# A minibinder for ribosome-binding factor A

The starting design is a 67-residue minibinder whose two helices lie across strands and a helix of ribosome-binding factor A from the Bacteroidota/Chlorobiota group. All structures and outcomes here are computed predictions, and none comes from an experiment.

Target sequence: MSIRTERVAALLKSDIGGILQMEYQHDAMLTVTTVRVSPDLMQAHVYLSIFSNQDNNTEIFEFIREKTPEIRKKLASRIRHQVRRIPEIHFHLDDTAEYVEKIDALFRKIHDENKDAGDRDQGSEDSGSEDKGSS

Starting design: STEELEELKDEIAERIEQLKKVIKKMENNPKKRRKNEKKYQKLKKALKKLEKYLKELKEILRRRRSQ

In silico complex, binder last:
Amino acid sequence: MSIRTERVAALLKSDIGGILQMEYQHDAMLTVTTVRVSPDLMQAHVYLSIFSNQDNNTEIFEFIREKTPEIRKKLASRIRHQVRRIPEIHFHLDDTAEYVEKIDALFRKIHDENKDAGDRDQGSEDSGSEDKGSS
Amino acid sequence: STEELEELKDEIAERIEQLKKVIKKMENNPKKRRKNEKKYQKLKKALKKLEKYLKELKEILRRRRSQ
Repeated sequence: MSIRTERVAALLKSDIGGILQMEYQHDAMLTVTTVRVSPDLMQAHVYLSIFSNQDNNTEIFEFIREKTPEIRKKLASRIRHQVRRIPEIHFHLDDTAEYVEKIDALFRKIHDENKDAGDRDQGSEDSGSEDKGSS
Repeated sequence: STEELEELKDEIAERIEQLKKVIKKMENNPKKRRKNEKKYQKLKKALKKLEKYLKELKEILRRRRSQ
């Protein structure tokens, strides 16, 4: 991500976070965790963390997605003088538990490649034969 | 690949920073923390796990650069 896209992303994170805090708070905490802006500055991907006691994160997320045009309109009012064009806004649900599971799987794959110095021993894991020996 | 491992390192580091901010917000708001105590504990556990993975990944990349 370039310096210009990083600056726009930081601006969007701050202003979208403010709009959500002021106008879309419920019994849940809504936090913008990441904003990624396309190189042409026309699209912004906004990742939300939702903390609710009621297991309704999907419902809250869908509500925010339906309100995207209103949120973008309010964003435009706040930043019109700071950007040449208001990007399209795409909301994504940020789920820490699913991310950790993904990373766990990736690390297992990394360990398999490093441990055996390749994929050739994938079907033969006899190097730990002393585990049977009950020492 | 090494390039994929570098991208993963940056991704995990960014996620750790974001998670720390969320946890800090919950710690500064005891009412919401109590209402979400199980989720709060899961987030702290996830943070520790990601920090461990980031350490391991940095070490793997350091070894590859030394070879």

The binder's L8, I12, L50, Y53 and L57 cover a largely nonpolar stripe on the target helix, formed by Y99, V100, I103, L106 and F107. Nearer the turn between the binder's helices, its V22, M26, K32 and K39 rest on the target's strand residues M29 and F51. Each step is built on and compared with the parent, the best design so far.

Step 1. I60→D replaces a helix 2 residue that only grazes target I110 and N114. Predicted affinity is about the same, and the parent stays. The aspartate finds no steady partner; binder L5 loses target I110, while binder K49 reaches target D104. The isoleucine probably contributes little at this edge.

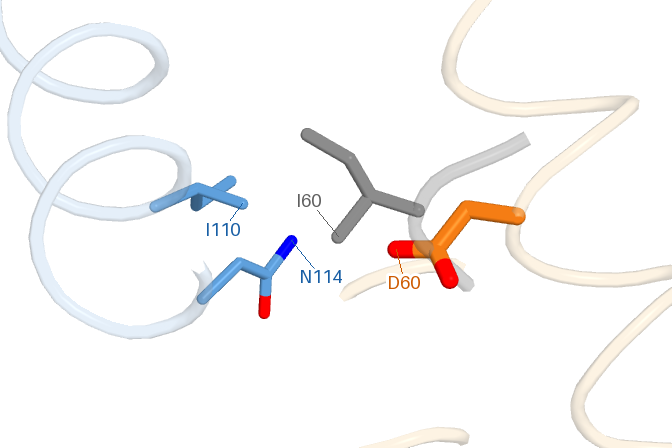
I60→D near target I110 and N114, with the old side chain in gray, the new one in orange and target residues in blue. Throughout, dashed lines are the polar contacts of just the one model drawn; the description keeps to bonds found in a majority of the models.

Step 2. E11→L and V22→F are made together in helix 1, where E11 lies against and hydrogen-bonds to target Y99, and V22 touches target F51. The predicted effect is neutral, so neither is kept. The pose shifts, leaving L11 just brushing Y99 and F22 without a stable contact. Binder K39 loses F51 and binder N36 gains target N53, which may partly compensate.

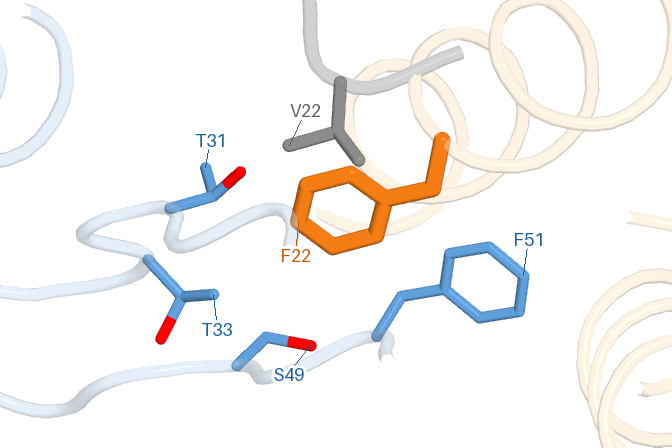
V22→F with target T31, T33, S49 and F51.

Step 3. E11→R reverses the charge of the same partner of target Y99. The design comes out level in the prediction and is set aside. The arginine sits near target K102, also positive, while binder E56 gains a hydrogen bond to target H111. As in step 2, the glutamate's bond to Y99 appears dispensable.

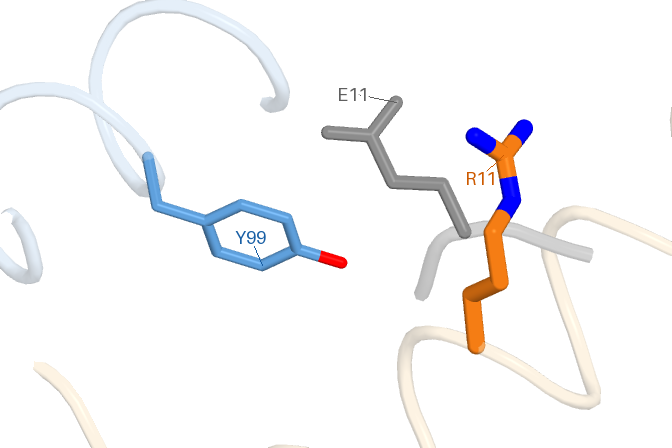
E11→R beside target Y99.

Step 4. K35→E reverses a helix 2 charge in faint contact with target N53. Little change in affinity is expected, and the parent stands. The glutamate has no lasting contact. In a shifted pose, helix 1 gains contacts with target M29, T31 and F51 as helix 2 loses some with F51 and T96, perhaps an even trade.

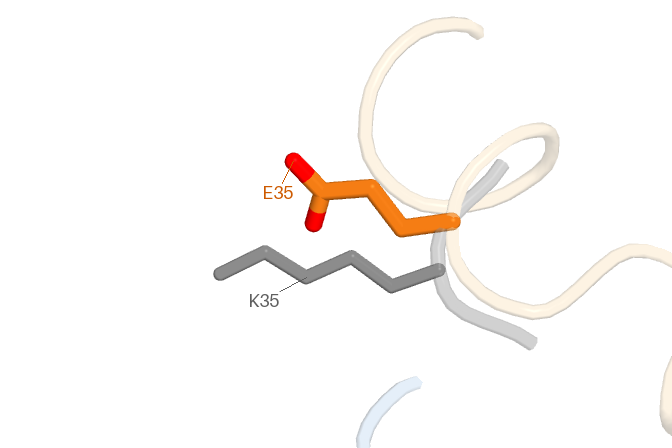
K35→E, with the old binder laid onto the new pose and no target residue near enough to draw.

Step 5. K35→Q puts a neutral amide at that same position near target N53. The swap is expected neither to help nor to hurt, and is not kept. Glutamine skims N53 just as lysine does, suggesting that charge matters little here.

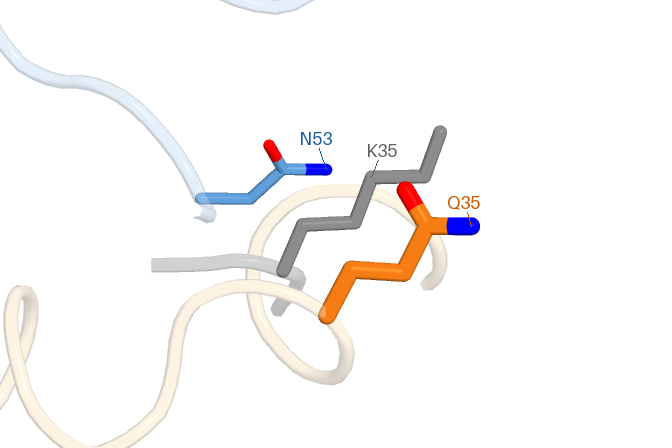
K35→Q beside target N53.

Step 6. K32→I changes a residue early in helix 2 that leans on target M29. It is expected to enhance affinity, and this design becomes the parent. The isoleucine settles against target F51, and far away binder E56 meets and hydrogen-bonds to target H111. A branched hydrocarbon probably suits the nonpolar M29 and F51 patch better than a flexible, charged lysine.

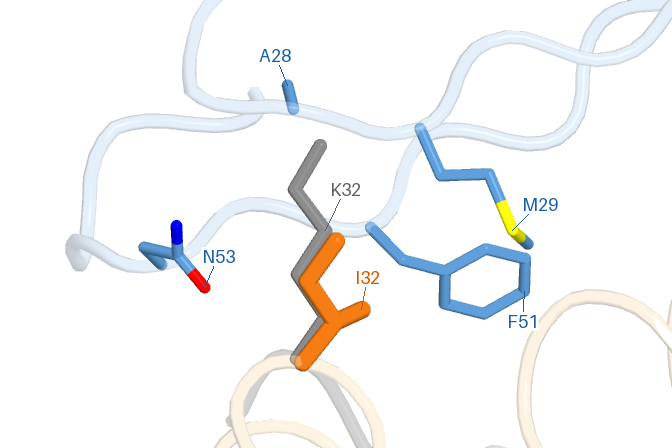
K32→I with target A28, M29, F51 and N53, the old binder laid onto the new pose.

Step 7. I12→G and R15→K both alter helix 1. I12 touches target I103; R15 hydrogen-bonds to target T34, forms a salt bridge with D95, rests on Y99 and lies near the like-charged R36. Predicted affinity falls, and both are dropped. K15 retains D95 and Y99, and the G12 backbone bonds to Y99, but I103 loses both I12 and binder L50. Lost nonpolar cover and glycine's tendency to loosen helices are plausible causes, though the lysine may share the blame.

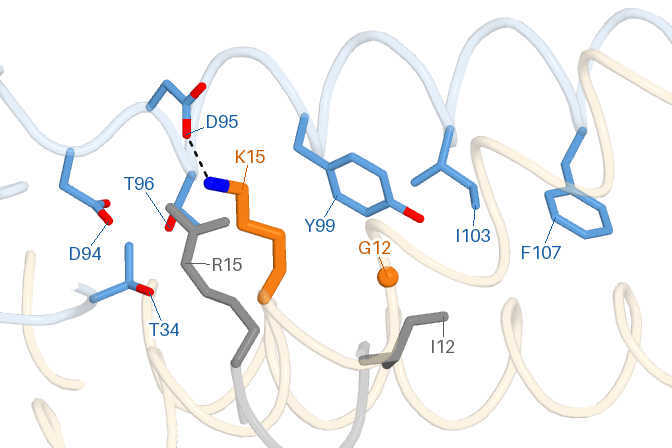
R15→K and I12→G with target residues including T34, D95, Y99 and I103.

Step 8. Q18→N and M26→L are paired in helix 1. Q18 touches target T33 and hydrogen-bonds to T34, while M26 covers target M29 and F51. The pair comes out ahead in the prediction and is carried forward. N18 bonds to the T33 backbone and L26 keeps both nonpolar partners, although binder E11 loses a salt bridge to target K102. The less flexible side chains may cost less to hold in place, but neither swap can be credited alone.

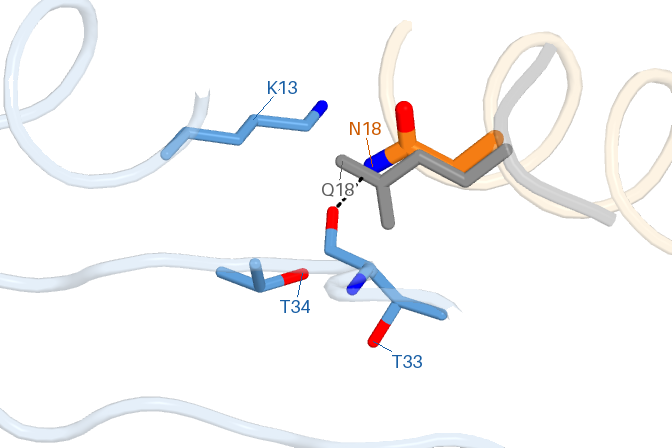
Q18→N with target K13, T33 and T34.

Step 9. L19→T shortens a helix 1 side chain resting on target T96. Predicted affinity hardly moves, so leucine remains. The threonine makes no consistent contact; binder K49 gains target V100 as binder L50 loses target I103. The leucine's contact with T96 seems to count for little.

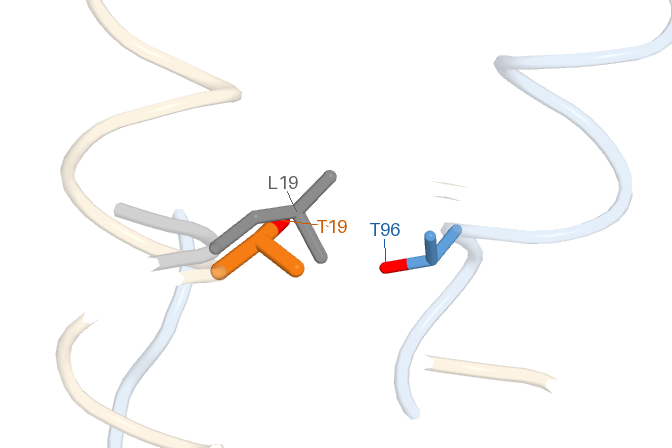
L19→T near target T96.

Step 10. I12→L exchanges the residue on target I103 for its isomer. The prediction is roughly a tie, and the parent is unchanged. Leucine lies against target Y99 instead, binder E11 loses its hydrogen bond to that tyrosine, and binder N18 gains one to target T34. A similar nonpolar side chain apparently serves equally well.

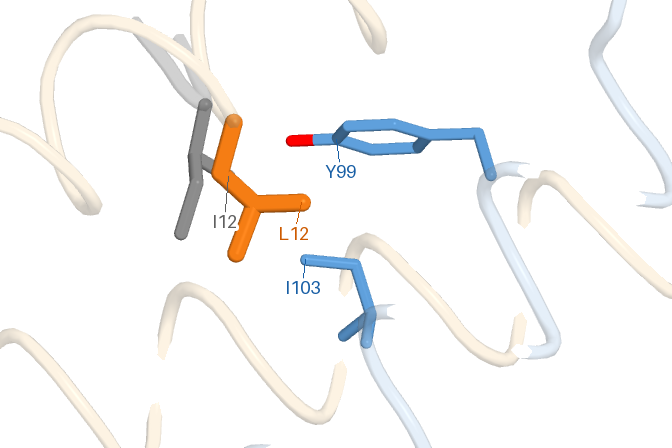
I12→L with target Y99 and I103.

Step 11. R15→Y removes an arginine that pairs with target D95 and touches Y99, close to the target's positive R36. No clear effect is predicted, and arginine stays. The tyrosine hydrogen-bonds to target D94 and T96 and lies against T96 and Y99. These contacts, with relief from repulsion, may balance the lost salt bridge.

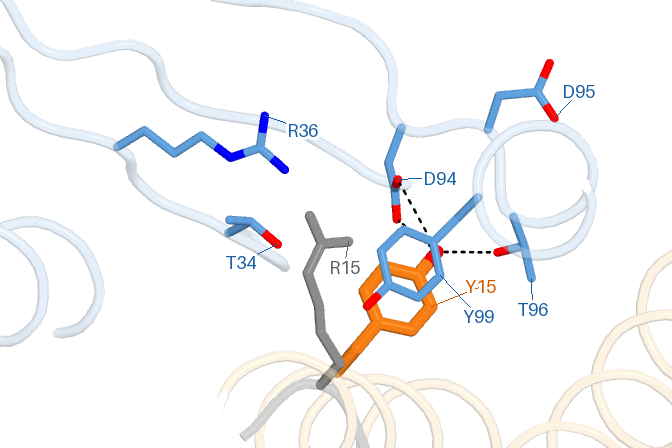
R15→Y with target T34, R36, D94, D95, T96 and Y99.

Step 12. L57→E puts a charge late in helix 2, where leucine now only brushes target F107. Expected affinity holds steady, and the swap is left behind. The glutamate rests against F107, presumably through its methylene groups, which would let its charged tip stay in water.

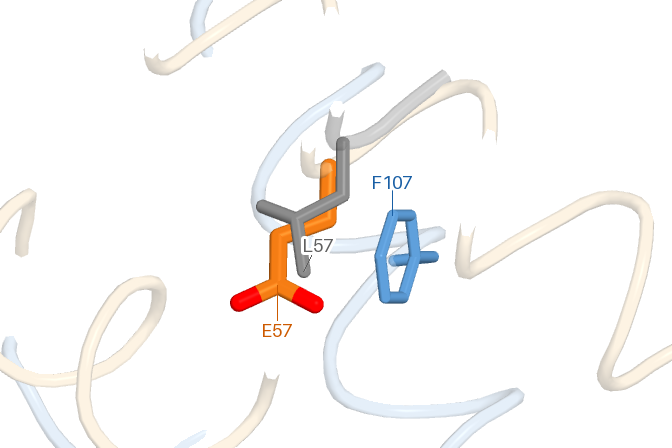
L57→E beside target F107.

Step 13. K39→R changes a helix 2 residue lying on target F51. The predicted effect is positive, giving a new parent. Arginine keeps the F51 contact and adds a hydrogen bond to the backbone of target I50. Since the charge is unchanged, its longer reach and additional donors are the likely advantage.

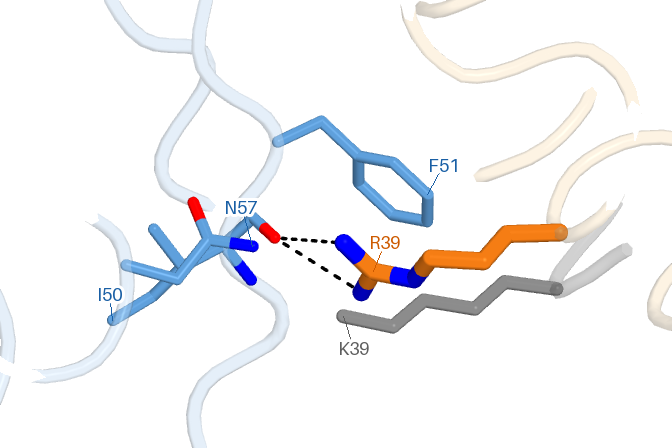
K39→R with target I50, F51 and N57.

Step 14. A46→Y enlarges a residue midway along helix 2 that scarcely reaches target T96 and V100. Predicted affinity rises, and the swap joins the parent. The ring covers target T96, A97 and V100, probably filling space that alanine leaves open.

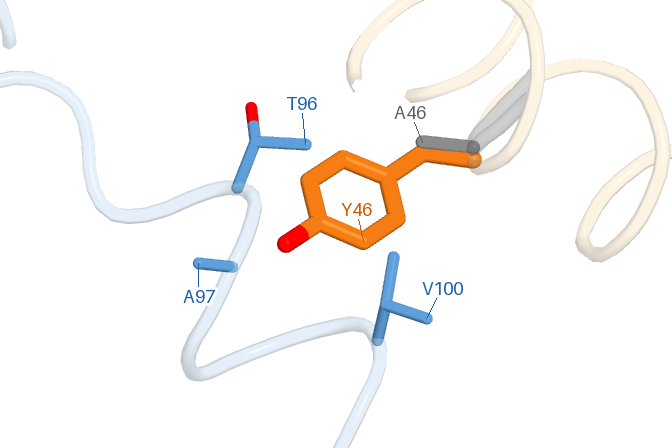
A46→Y with target T96, A97 and V100.

Step 15. L43→Y places another tyrosine one turn earlier, where leucine touches target F51. This is expected to hurt, so leucine is retained. The tyrosine also touches F51, and the contacts do not explain the loss. There may be less room here for a bulky ring with a polar tip.

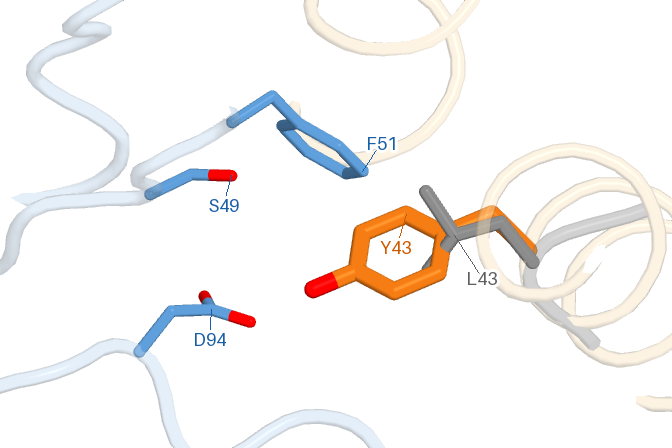
L43→Y with target S49, F51 and D94.

Step 16. K25→Y and L26→V change the end of helix 1. K25 lies along target M29 and hydrogen-bonds to T31, and L26 covers target M29 and F51. The pair is expected to reduce affinity sharply and is discarded. Y25 keeps M29 but lacks the T31 bond, V26 reaches only F51, and binder I32 gains target N53. Both the missing bond and the thinner cover over M29 could contribute.

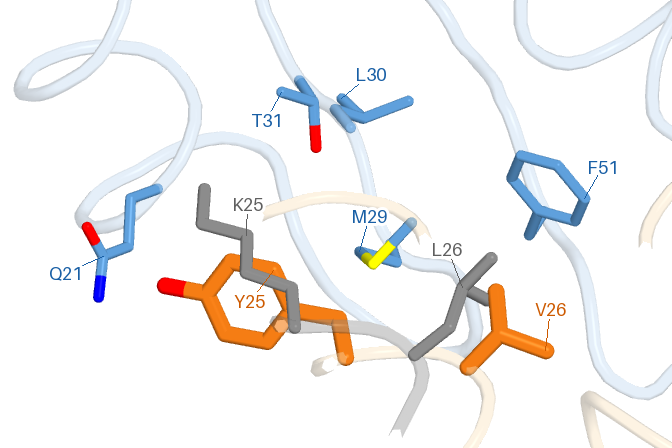
K25→Y and L26→V with target Q21, M29, L30, T31 and F51.

Step 17. L19→M and L26→V replace the leucine on target T96 and the one on target M29 and F51. The design comes out behind in the prediction, and the parent stays. Both new residues keep those partners, but binder K25 loses its bond to target T31 and binder L43 leaves F51. Steps 16 and 17 share the lost T31 bond and a valine that is shorter and less suited to helices than leucine. Both are suspects, although L26→V is never tested alone.

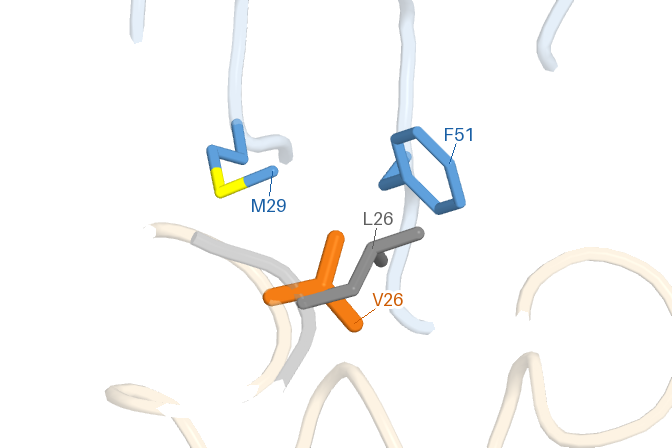
L26→V with target M29 and F51.

The best design overall comes from step 14 and carries Q18→N, M26→L, K32→I, K39→R and A46→Y. It comes out far ahead of the start in the prediction, with a confidently modelled interface.

Final design: STEELEELKDEIAERIENLKKVIKKLENNPKIRRKNEKRYQKLKKYLKKLEKYLKELKEILRRRRSQ

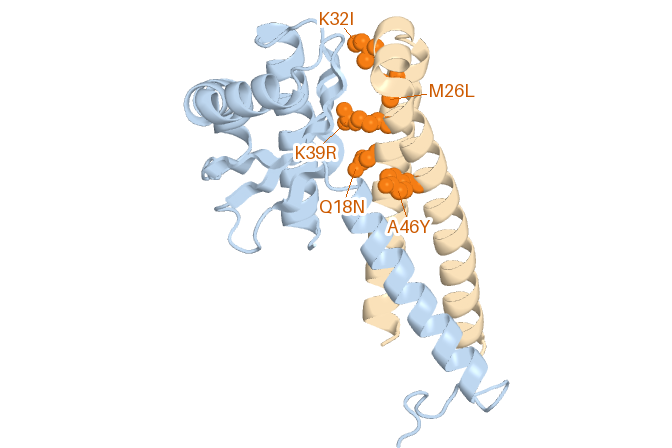
The final complex, with the target in pale blue, the binder in pale orange and side chains that differ from the start as orange spheres.

The predictions favor a binder that covers two largely nonpolar areas of this target. Over target M29 and F51, they favor aliphatic side chains at binder positions 26, 32 and 43, alongside V22. Hydrogen bonds border this patch: binder N18 and R39 reach the backbone of target T33 and I50, respectively, and binder K25 reaches target T31. Along the target helix, they favor a large ring at binder position 46, with the binder's L8, I12, L50 and Y53 continuing the cover from target Y99 to F107.

Binder positions 11, 35, 57 and 60 tolerate changes of charge, with no predicted gain. The predictions disfavor tyrosine at 43, glycine at 12 combined with lysine at 15, and valine at 26 in either pairing, especially when tyrosine also replaces K25.